Designing an antibody Fv against 5-hydroxyisourate hydrolase

The target is 5-hydroxyisourate hydrolase from Actinomycetes: MTVSTHVLDSTVGRPATAVGVRLECAGDTVATGRTDADGRIPALPTPLEGVYRLVFDLDGRSGFYPEVVITFRVSDPAAHYHVPLLLSPFAYSTYRGS

The starting Fv, with each chain numbered sequentially: VH: QVQLVQSGAEVKKPGASVKVSCKAFGYKFTSNEMHWVRQAPGQGLEWVGWISHGYDYANYAQKFQGRVTMTRDTSISTAYMELSRLRSDDTAVYYCARELRFNHYFLIWGQGTMVTVSS VL: DIQMTQSPSSVSASVGDRVTIACRASESILGAVNWYQQRPGKAPQLLIYASSSRHSGVPSRFSGSGSGTDFTLTINSLQPEDFATYYCQQYYSYDLTFGGGTKLEIK

Predicted starting complex, target first:
């Protein structure tokens, strides 16, 4: 099915727009997207179960993190997954949302 | 070696459409975004839009919304930009450019395609 | 749209000179700026990405700096091959925008 994400600059509570994101599986790029005006990518395809990587390209946006990689498992490819990124200058966090 | 090769020059009348092709060599075509940038004679660069890798998803500059369509044919590693309802101020060199990294737009450029719109 | 205001629009300089080109964004764009060189009749070529990072193969005489709204490209010890037009470009927003260009003429 799909994975969505949301990139938020947690120091000021604002969305991070136009952030390049790619979705990888088994070493291949499955899909790419950019966060919208609300900092979101509503859907990237996850057609198969397996281990996926969301790769956020942050060069020019973060001084410390040129990229962030979130590895997650798709066990039910019919399910929808929400995997947001909360970004700070020297920390980040993620969680499985809805 | 990464290379982008574009179709030849076009001369069009106002109101017509033009479709410019851009063939990619030396990289995995589906792994990078393709951008289009134009430059009117004696003028600066103007971004037209891009098409995603992996599935059909495109973003166009607001100025071109409703007049531009970007497509790709992965079987022949070729991207296309079609501009409709041409007018004289669409006269420009149209470049395709490959994004090197998503957040940096580090473009490898085609040679450019001159599109002349004149009555 | 984010406007990129580039100055000067042209500059004449001699071989060996130091040249600085400025670019100002209409709002804060962090460090999301690229710089391109375009020689006459050629496609643009990337020089600097992420405000200050040199693209592979770009001579060390080219450097970029800035953050927020004010950005510069500096060419130390100008060479004859540096005759070109230079463009800044922001990638902070969806709609990428370029500066108006700076034409560098070699005396």
């Amino acid at each position: 099915m799909t994975v969505s994400t949301h990139v938020l600059d947690s120091t000021v509570g604002r969305p991070a727009t136009a952030v390049g994101v790619r979705l990888e599986c088994a070493g291949d790029t499955v899909a790419t997207g950019r966060t919208d005006a609300d900092g979101r990518i509503p859907a990237l395809p996850t057609p198969l179960e397996g281990v996926y990587r969301l790769v956020f390209d942050l060069d020019g946006r973060s001084g410390f993190y040129p990229e962030v990689v979130i590895t997650f498992r798709v066990s039910d490819p019919a399910a929808h997954y929400h995997v947001p990124l909360l970004l700070s200058p020297f920390a980040y966090s993620t969680y499985r949302g809805s | 070696q990464v290379q982008l090769v574009q179709s030849g020059a076009e001369v069009k009348k106002p109101g017509a459409s033009v479709k410019v092709s851009c063939k990619a060599f030396g990289y995995k075509f589906t792994s990078n975004e393709m951008h289009w940038v134009r430059q009117a004679p004696g003028q600066g660069l103007e971004w037209v839009g891009w098409i995603s890798h992996g599935y059909d998803y495109a973003n166009y500059a607001q100025k071109f919304q409703g007049r531009v369509t970007m497509t790709r044919d992965t079987s022949i590693s070729t991207a296309y930009m079609e501009l409709s309802r041409l007018r004289s101020d669409d006269t420009a060199v149209y470049y395709c450019a490959r994004e090197l990294r998503f957040n940096h737009y580090f473009l490898i450029w085609g040679q450019g395609t001159m599109v002349t719109v004149s009555s | 749209d984010i406007q990129m205001t580039q100055s000067p629009s042209s500059v004449s300089a001699s071989v060996g000179d130091r040249v600085t080109i400025a670019c100002r964004a209409s709002e804060s764009i962090l460090g999301a700026v690229n710089w391109y060189q375009q020689r006459p009749g050629k496609a643009p070529q990337l020089l600097i990405y992420a405000s200050s990072s040199r693209h592979s193969g770009v001579p060390s005489r080219f450097s970029g700096s800035g953050s927020g709204t004010d950005f510069t490209l500096t060419i130390n010890s100008l060479q004859p091959e540096d005759f070109a037009t230079y463009y800044c470009q922001q990638y902070y927003s969806y709609d990428l925008t370029f500066g108006g260009g700076t034409k560098l003429e070699i005396k």

All structures and binding outcomes here are computed predictions, not laboratory measurements.

1. This trial puts tyrosine in place of heavy-chain His104, which grazes target Asp57, and glutamate in place of light-chain Tyr92, whose backbone hydrogen-bonds to target Arg61. Would the variant bind more weakly or more strongly than the starting design? Result: Far more weakly, by prediction. No reliable pose emerges, so neither swap can be singled out. The starting Fv remains the working design.

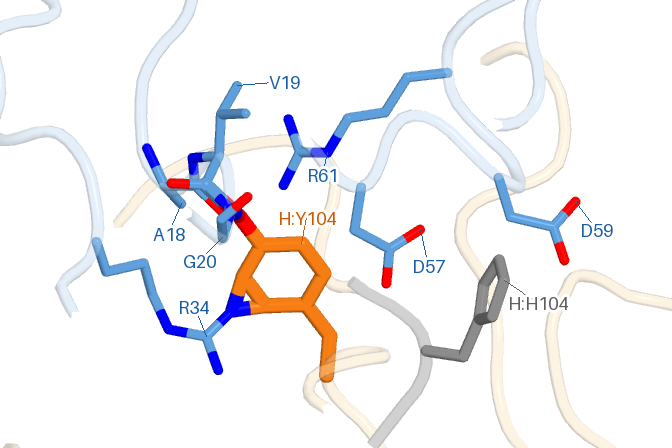
Tyrosine (orange) in place of heavy-chain His104 (gray), with target residues including Arg34, Asp57 and Asp59 in blue. These views use one predicted model apiece and draw its polar contacts as dashes; the discussion ignores those that don't recur across predictions.

2. Lysine goes in place of heavy-chain Glu99, which forms a salt bridge with target Arg34, and alanine in place of light-chain Gly31, which bonds backbone to backbone with target Gly60. True or false: the variant would outperform the working design? Result: False, it is predicted to fall far short, with no dependable pose. Repulsion between lysine and target Arg34 is a plausible cause, though that swap is not tested alone.

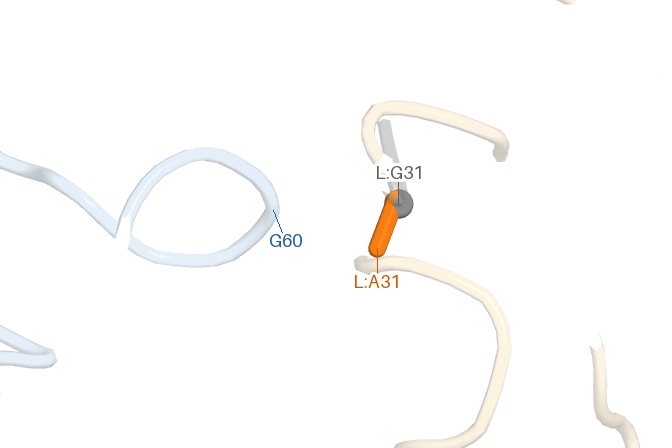
Alanine in place of light-chain Gly31, beside target Gly60.

3. Heavy-chain Phe102 lies against target Gly20, Val21 and Thr32, heavy-chain Asn103 hydrogen-bonds to target Gly20 and Asp57, and light-chain Tyr94 meets target Thr35 and Asp36. With valine, serine and threonine in their respective places, would the complex be more or less stable? Result: More stable, as modelled, and this becomes the working design. The valine rests on target Val21 and Arg22, the threonine on Ala18 and Asp36, and the serine has no lasting partner. Smaller side chains may let the loops settle differently, since heavy-chain His53 and light-chain Tyr92 gain backbone hydrogen bonds.

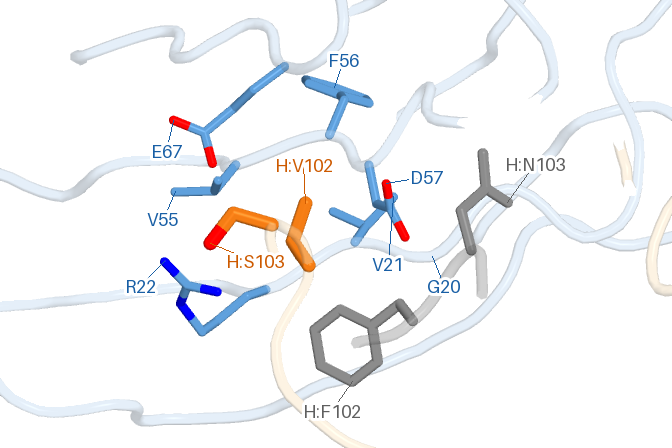
Valine and serine in place of heavy-chain Phe102 and Asn103, near target Val21, Arg22 and Asp57, with the old binder overlaid on the new pose.

4. Aspartate goes in place of heavy-chain Gly54, which skims target Val30, Ala31 and Pro45. Lysine goes in place of light-chain Leu30, which leans on target Arg61, and serine in place of light-chain Ala32, backbone-bonded to target Gly60. Does the binder attach better than before? Result: No, it is expected to attach less well. The aspartate hydrogen-bonds to target Thr32, the lysine pairs with Asp9, and the serine adds a bond to Gly60. However, heavy-chain His53 loses its backbone pairing with target Thr32, which may outweigh these gains.

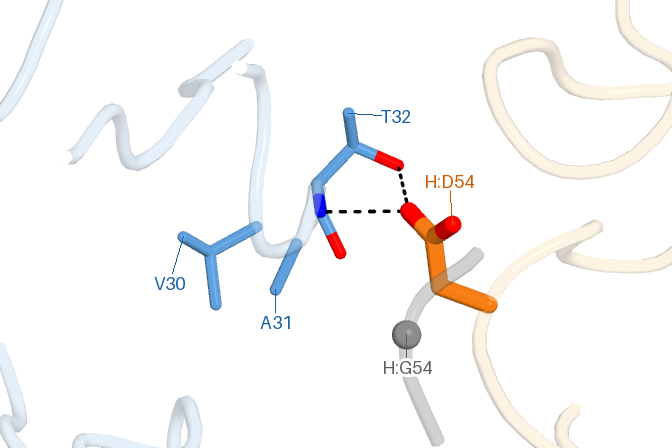
Aspartate in place of heavy-chain Gly54, with target Val30, Ala31 and Thr32.

5. Heavy-chain Ser52 brushes target Thr32, heavy-chain Val102 rests on target Val21 and Arg22, and the backbone of light-chain Tyr92 bonds to target Thr17 and Arg61. Should a variant with methionine, tryptophan and lysine in their respective places be prioritized? Result: No, predicted binding falls sharply. The binder finds no convincing pose. The two bulkier heavy-chain residues may crowd the target's strands, but there are no contacts to confirm it.

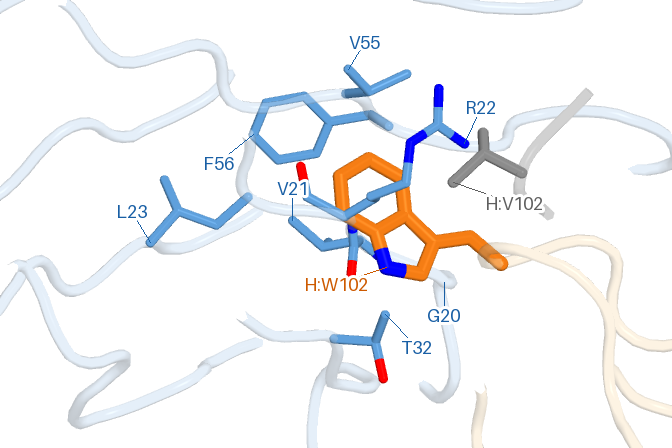
Tryptophan in place of heavy-chain Val102, overlaid on the earlier pose near target Val21, Arg22 and Thr32.

6. Leucine goes in place of heavy-chain Ser52, serine in place of light-chain Ala32, and arginine in place of light-chain framework residue Tyr49. The old residues respectively brush target Thr32, bond to Gly60 and graze Asp59. Is this a stronger binder than the working design? Result: No, it is predicted to be weaker. The leucine covers target Thr32 and Gly33, the serine adds a bond to Gly60, and the arginine pairs with Asp59. As in trial 4, the cost may lie in losses elsewhere, including the backbone pairing of heavy-chain His53 with target Thr32.

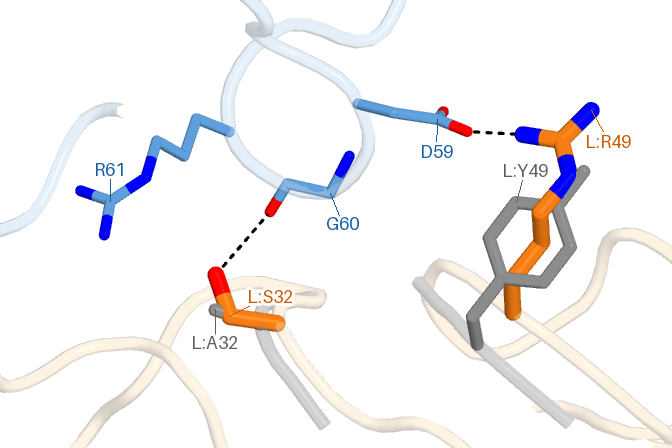
Serine and arginine in place of light-chain Ala32 and Tyr49, with target Asp59, Gly60 and Arg61.

7. Asparagine goes in place of heavy-chain Ser31, which skims target Thr29 and Thr32, isoleucine in place of heavy-chain Tyr55, against target Leu44, and arginine in place of light-chain Leu30, against target Arg61. Would binding be weaker or stronger? Result: Stronger, by prediction, and all three swaps are kept. The asparagine settles on target Thr29, and the isoleucine retains Leu44. The arginine forms a salt bridge with target Asp9 and bonds to the Arg61 backbone. Its reach and charge probably help, although the swaps cannot be credited separately.

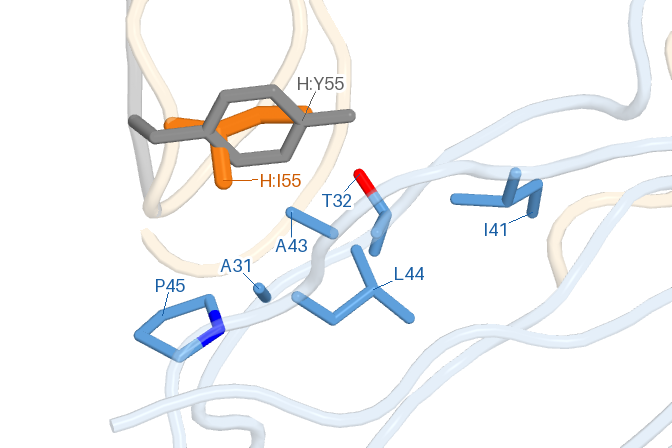
Isoleucine in place of heavy-chain Tyr55, near target Leu44 and Pro45.

8. Valine goes in place of heavy-chain Ser103, which hydrogen-bonds to target Asp57 through both backbone and side chain. True or false: the variant would outperform the working design? Result: False, the two are predicted to tie, so serine stays. Valine gives up those bonds and lies against target Asp59, apparently an even trade.

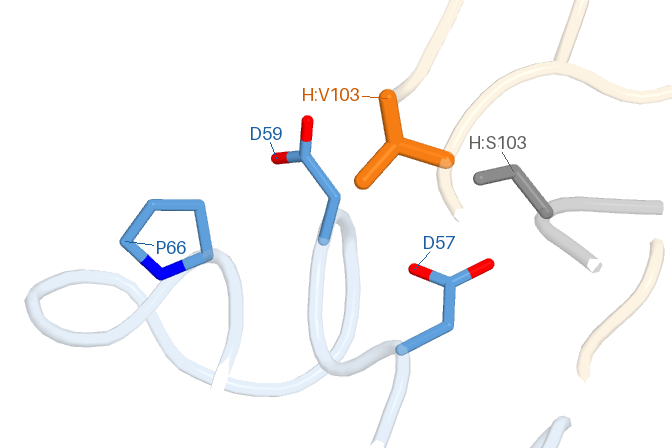
Valine in place of heavy-chain Ser103, with target Asp57, Asp59 and Pro66.

9. Heavy-chain Ile55 touches target Leu44, heavy-chain Ser103 bonds to target Asp57, and light-chain Tyr49 grazes target Asp59. With leucine, asparagine and methionine in their respective places, would the complex be more or less stable? Result: Less stable, as computed. The leucine still meets target Leu44, but the asparagine only brushes Arg34 and the methionine has no consistent contact. Losing the bonds to target Asp57 without compensating packing may explain the drop.

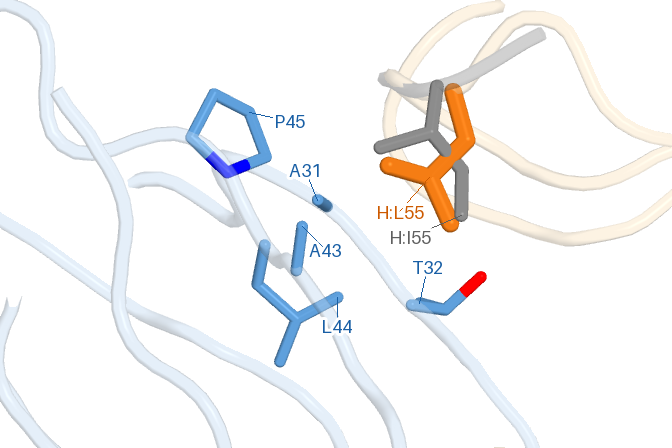
Leucine in place of heavy-chain Ile55, near target Ala43, Leu44 and Pro45.

10. Arginine goes in place of heavy-chain Ser52, near target Thr32, lysine in place of light-chain Arg30, which holds target Asp9 and Arg61, and glutamate in place of light-chain Tyr49, near target Asp59. Does the binder attach better than before? Result: No, it is predicted to attach far less well, and its placement is uncertain. Crowding at heavy-chain position 52 and repulsion between the glutamate and target Asp59 are both possible causes.

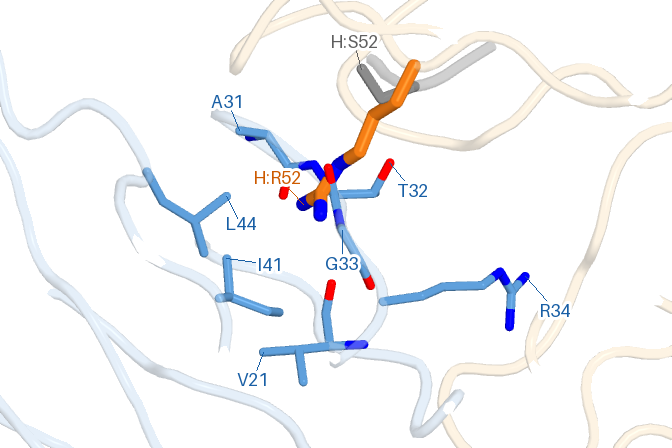
Arginine in place of heavy-chain Ser52, overlaid on the earlier pose near target Thr32, Gly33 and Arg34.

11. Light-chain Leu96 has no lasting contact with the target. Should a variant with phenylalanine in its place be prioritized? Result: Yes, predicted binding rises, and the swap joins the working design. The ring reaches target Arg34, while heavy-chain His104 trades its bond to that residue for contact with target Asp59. This lone swap earns the credit, probably because an aromatic face suits arginine's flat, positively charged end.

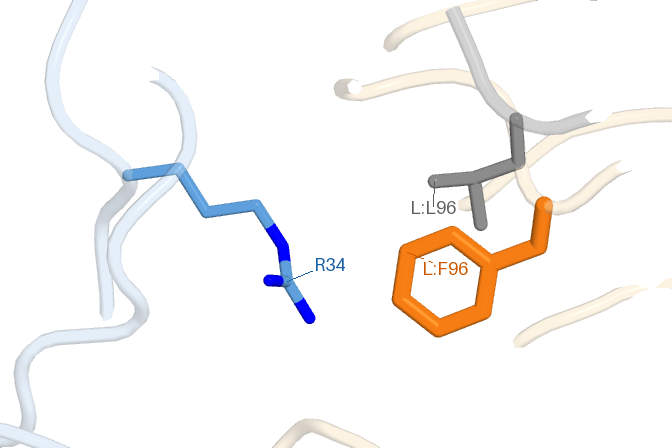
Phenylalanine in place of light-chain Leu96, beside target Arg34.

12. Aspartate goes in place of heavy-chain Tyr57, which has no regular partner on the target. Is this a stronger binder than the working design? Result: No, it is modelled as far weaker. The new residue has no partner either, so direct contacts do not explain the loss. The effect may be indirect: contacts shift in the third heavy-chain loop, where Arg101 and Ser103 lose backbone bonds to the target.

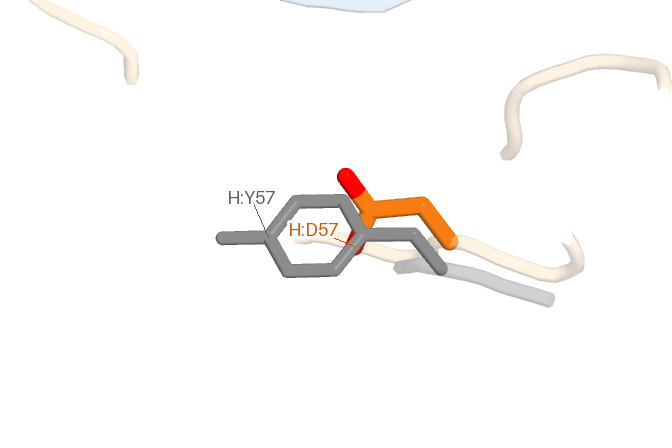
Aspartate in place of heavy-chain Tyr57, with no target residue close enough to draw.

13. Isoleucine goes in place of heavy-chain Val102, now only skimming target Arg22 and Asp57, and arginine in place of light-chain Gly31, backbone-bonded to target Gly60. Would binding be weaker or stronger? Result: Stronger, by prediction, and both swaps carry forward. The isoleucine merely grazes target Asp57, while the arginine keeps the backbone bond and also lies along Gly60, which may supply the gain. Glycine is evidently not required here, pointing further toward the charge reversal as the trouble in trial 2.

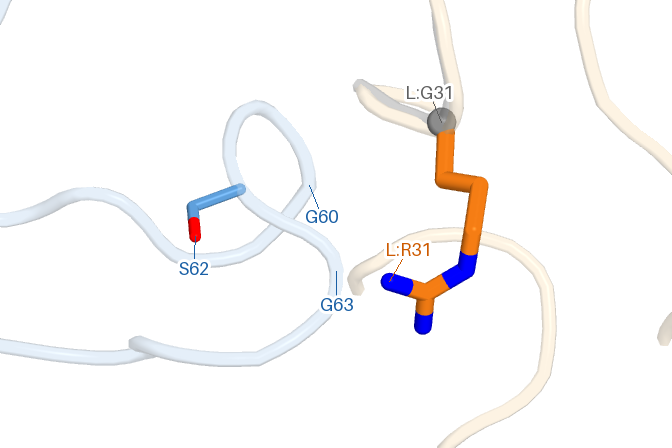
Arginine in place of light-chain Gly31, with target Gly60, Ser62 and Gly63.

14. Tyrosine goes in place of heavy-chain Trp50, which rests on target Arg34, and methionine in place of heavy-chain Ser103, which bonds to target Arg34 and Asp57. True or false: the variant would outperform the working design? Result: True, according to the prediction, and both swaps are kept. The tyrosine preserves aromatic contact with target Arg34. The methionine retains the backbone bonds and spreads across target Gly20, Val21, Thr32, Arg34 and Asp57, suggesting that its flexible, nonpolar chain fills space serine leaves empty.

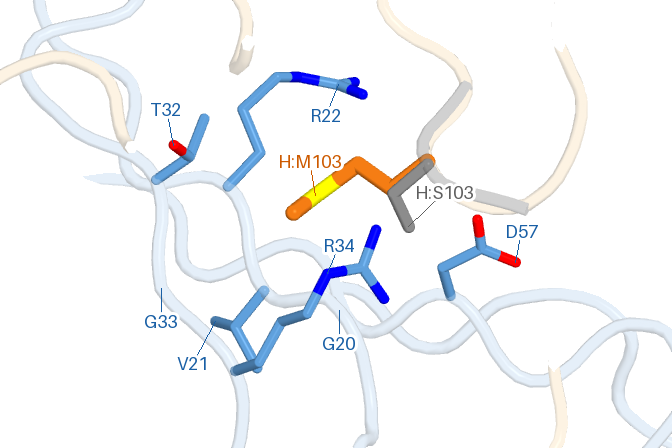
Methionine in place of heavy-chain Ser103, among target Gly20, Val21, Thr32, Arg34 and Asp57.

15. Heavy-chain Ser52 brushes target Thr32, heavy-chain Arg101 touches and backbone-bonds to target Arg22 despite their like charges, and light-chain Ser93 grazes target Ala18. With arginine, tyrosine and aspartate in their respective places, would the complex be more or less stable? Result: Much less stable, as modelled, with no trustworthy pose. Every variant enlarging heavy-chain Ser52 fares worse, which suggests limited room, though other swaps always accompany the change.

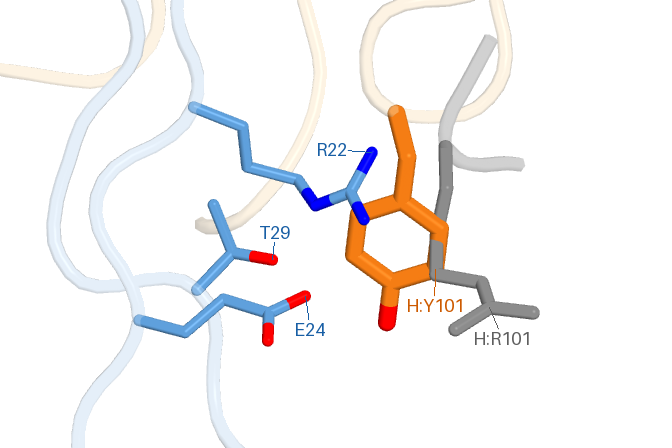
Tyrosine in place of heavy-chain Arg101, overlaid on the earlier pose near target Arg22, Glu24 and Thr29.

16. Threonine goes in place of heavy-chain Glu33, salt-bridged to target Arg34, and proline in place of heavy-chain His53, which engages target Thr29, Ala31 and Thr32. Glycine goes in place of light-chain Arg30, which holds target Asp9 and Arg61. Does the binder attach better than before? Result: No, it is expected to attach far less well. The salt bridges at these positions vanish, and proline, lacking a backbone NH to donate, makes no lasting contact. Each loss may contribute.

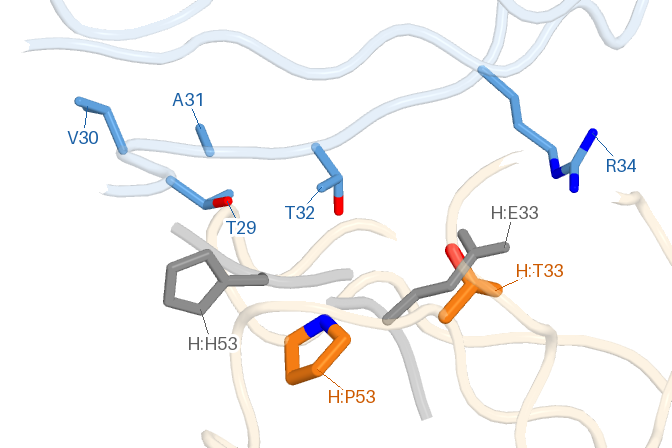
Proline and threonine in place of heavy-chain His53 and Glu33, near target Thr29, Thr32 and Arg34.

17. In the heavy chain, glutamine goes in place of Glu33, proline in place of His53, and serine in place of Met103. The old residues respectively pair with target Arg34, bond to Thr29 and Thr32, and cover the patch around Val21. Should this variant be prioritized? Result: No, predicted binding drops steeply. The glutamine only skims the target, the proline disengages, and the serine keeps just a backbone bond to target Arg34. Heavy-chain Glu99 regains its salt bridge with that arginine, apparently too little compensation.

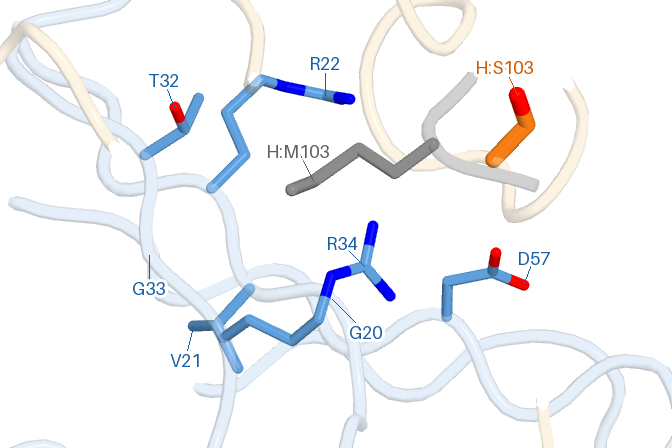
Serine in place of heavy-chain Met103, near target Val21, Arg34 and Asp57.

18. Aspartate goes in place of heavy-chain Asn32, which grazes target Thr32, and arginine in place of heavy-chain His53, bonded to target Thr29 and Thr32. Threonine goes in place of light-chain Arg30, the partner of target Asp9 and Arg61. Is this a stronger binder than the working design? Result: No, it is computed to be far weaker. The aspartate finds no partner, the new arginine bonds only to target Thr29, and the threonine only to Gly60. Heavy-chain Met103 also sheds much of its packing, so the damage probably has several sources.

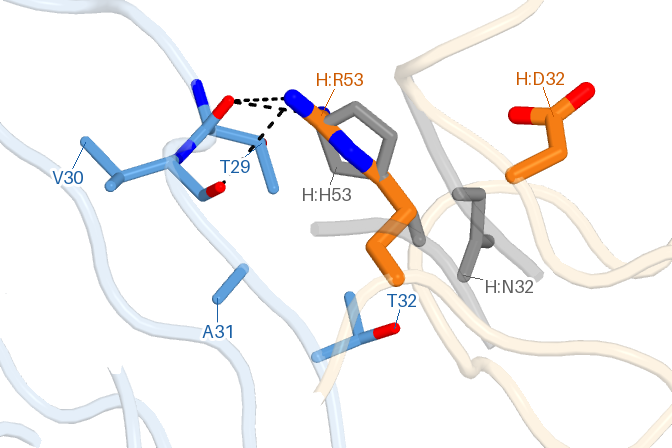
Arginine and aspartate in place of heavy-chain His53 and Asn32, along target Thr29 to Thr32.

The best design overall comes from trial 14, carries the swaps of trials 3, 7, 11, 13 and 14, and is predicted to bind far better than the start: VH: QVQLVQSGAEVKKPGASVKVSCKAFGYKFTNNEMHWVRQAPGQGLEWVGYISHGIDYANYAQKFQGRVTMTRDTSISTAYMELSRLRSDDTAVYYCARELRIMHYFLIWGQGTMVTVSS VL: DIQMTQSPSSVSASVGDRVTIACRASESIRRAVNWYQQRPGKAPQLLIYASSSRHSGVPSRFSGSGSGTDFTLTINSLQPEDFATYYCQQYYSTDFTFGGGTKLEIK

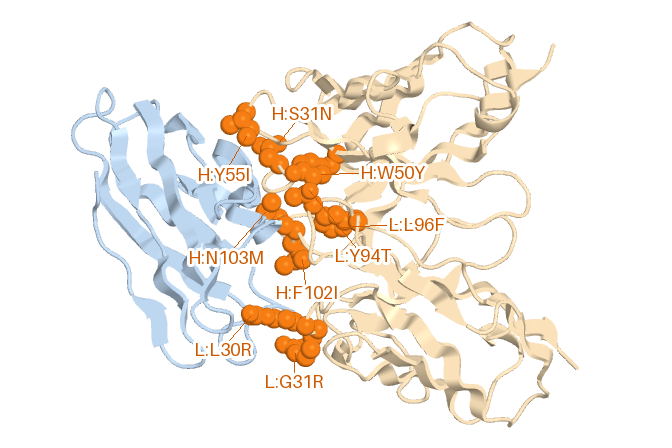
The whole final complex, with the target pale blue, the binder pale orange and side chains that differ from the start as orange spheres.

The predictions favor surrounding target Arg34 with an acid at heavy-chain position 33 and aromatic rings at heavy-chain 50 and light-chain 96. They also favor a long, flexible, nonpolar side chain at heavy-chain 103, histidine at heavy-chain 53 with its backbone paired to target Thr32, and a hydrophobic residue at heavy-chain 55 against target Leu44. In the light chain, they favor arginine at 30 to reach target Asp9, and arginine at 31, whose backbone joins those of residues 32, 91 and 92 in holding target Gly60 and Arg61. Among the gains, only light-chain Phe96 is tested alone.

The predictions argue against aspartate at heavy-chain 57 and, less directly, against bulk at heavy-chain 52, lysine at heavy-chain 99 and replacing heavy-chain His53. Extra salt bridges or hydrogen bonds do not appear to pay when the backbone pairing with target Thr32 is lost.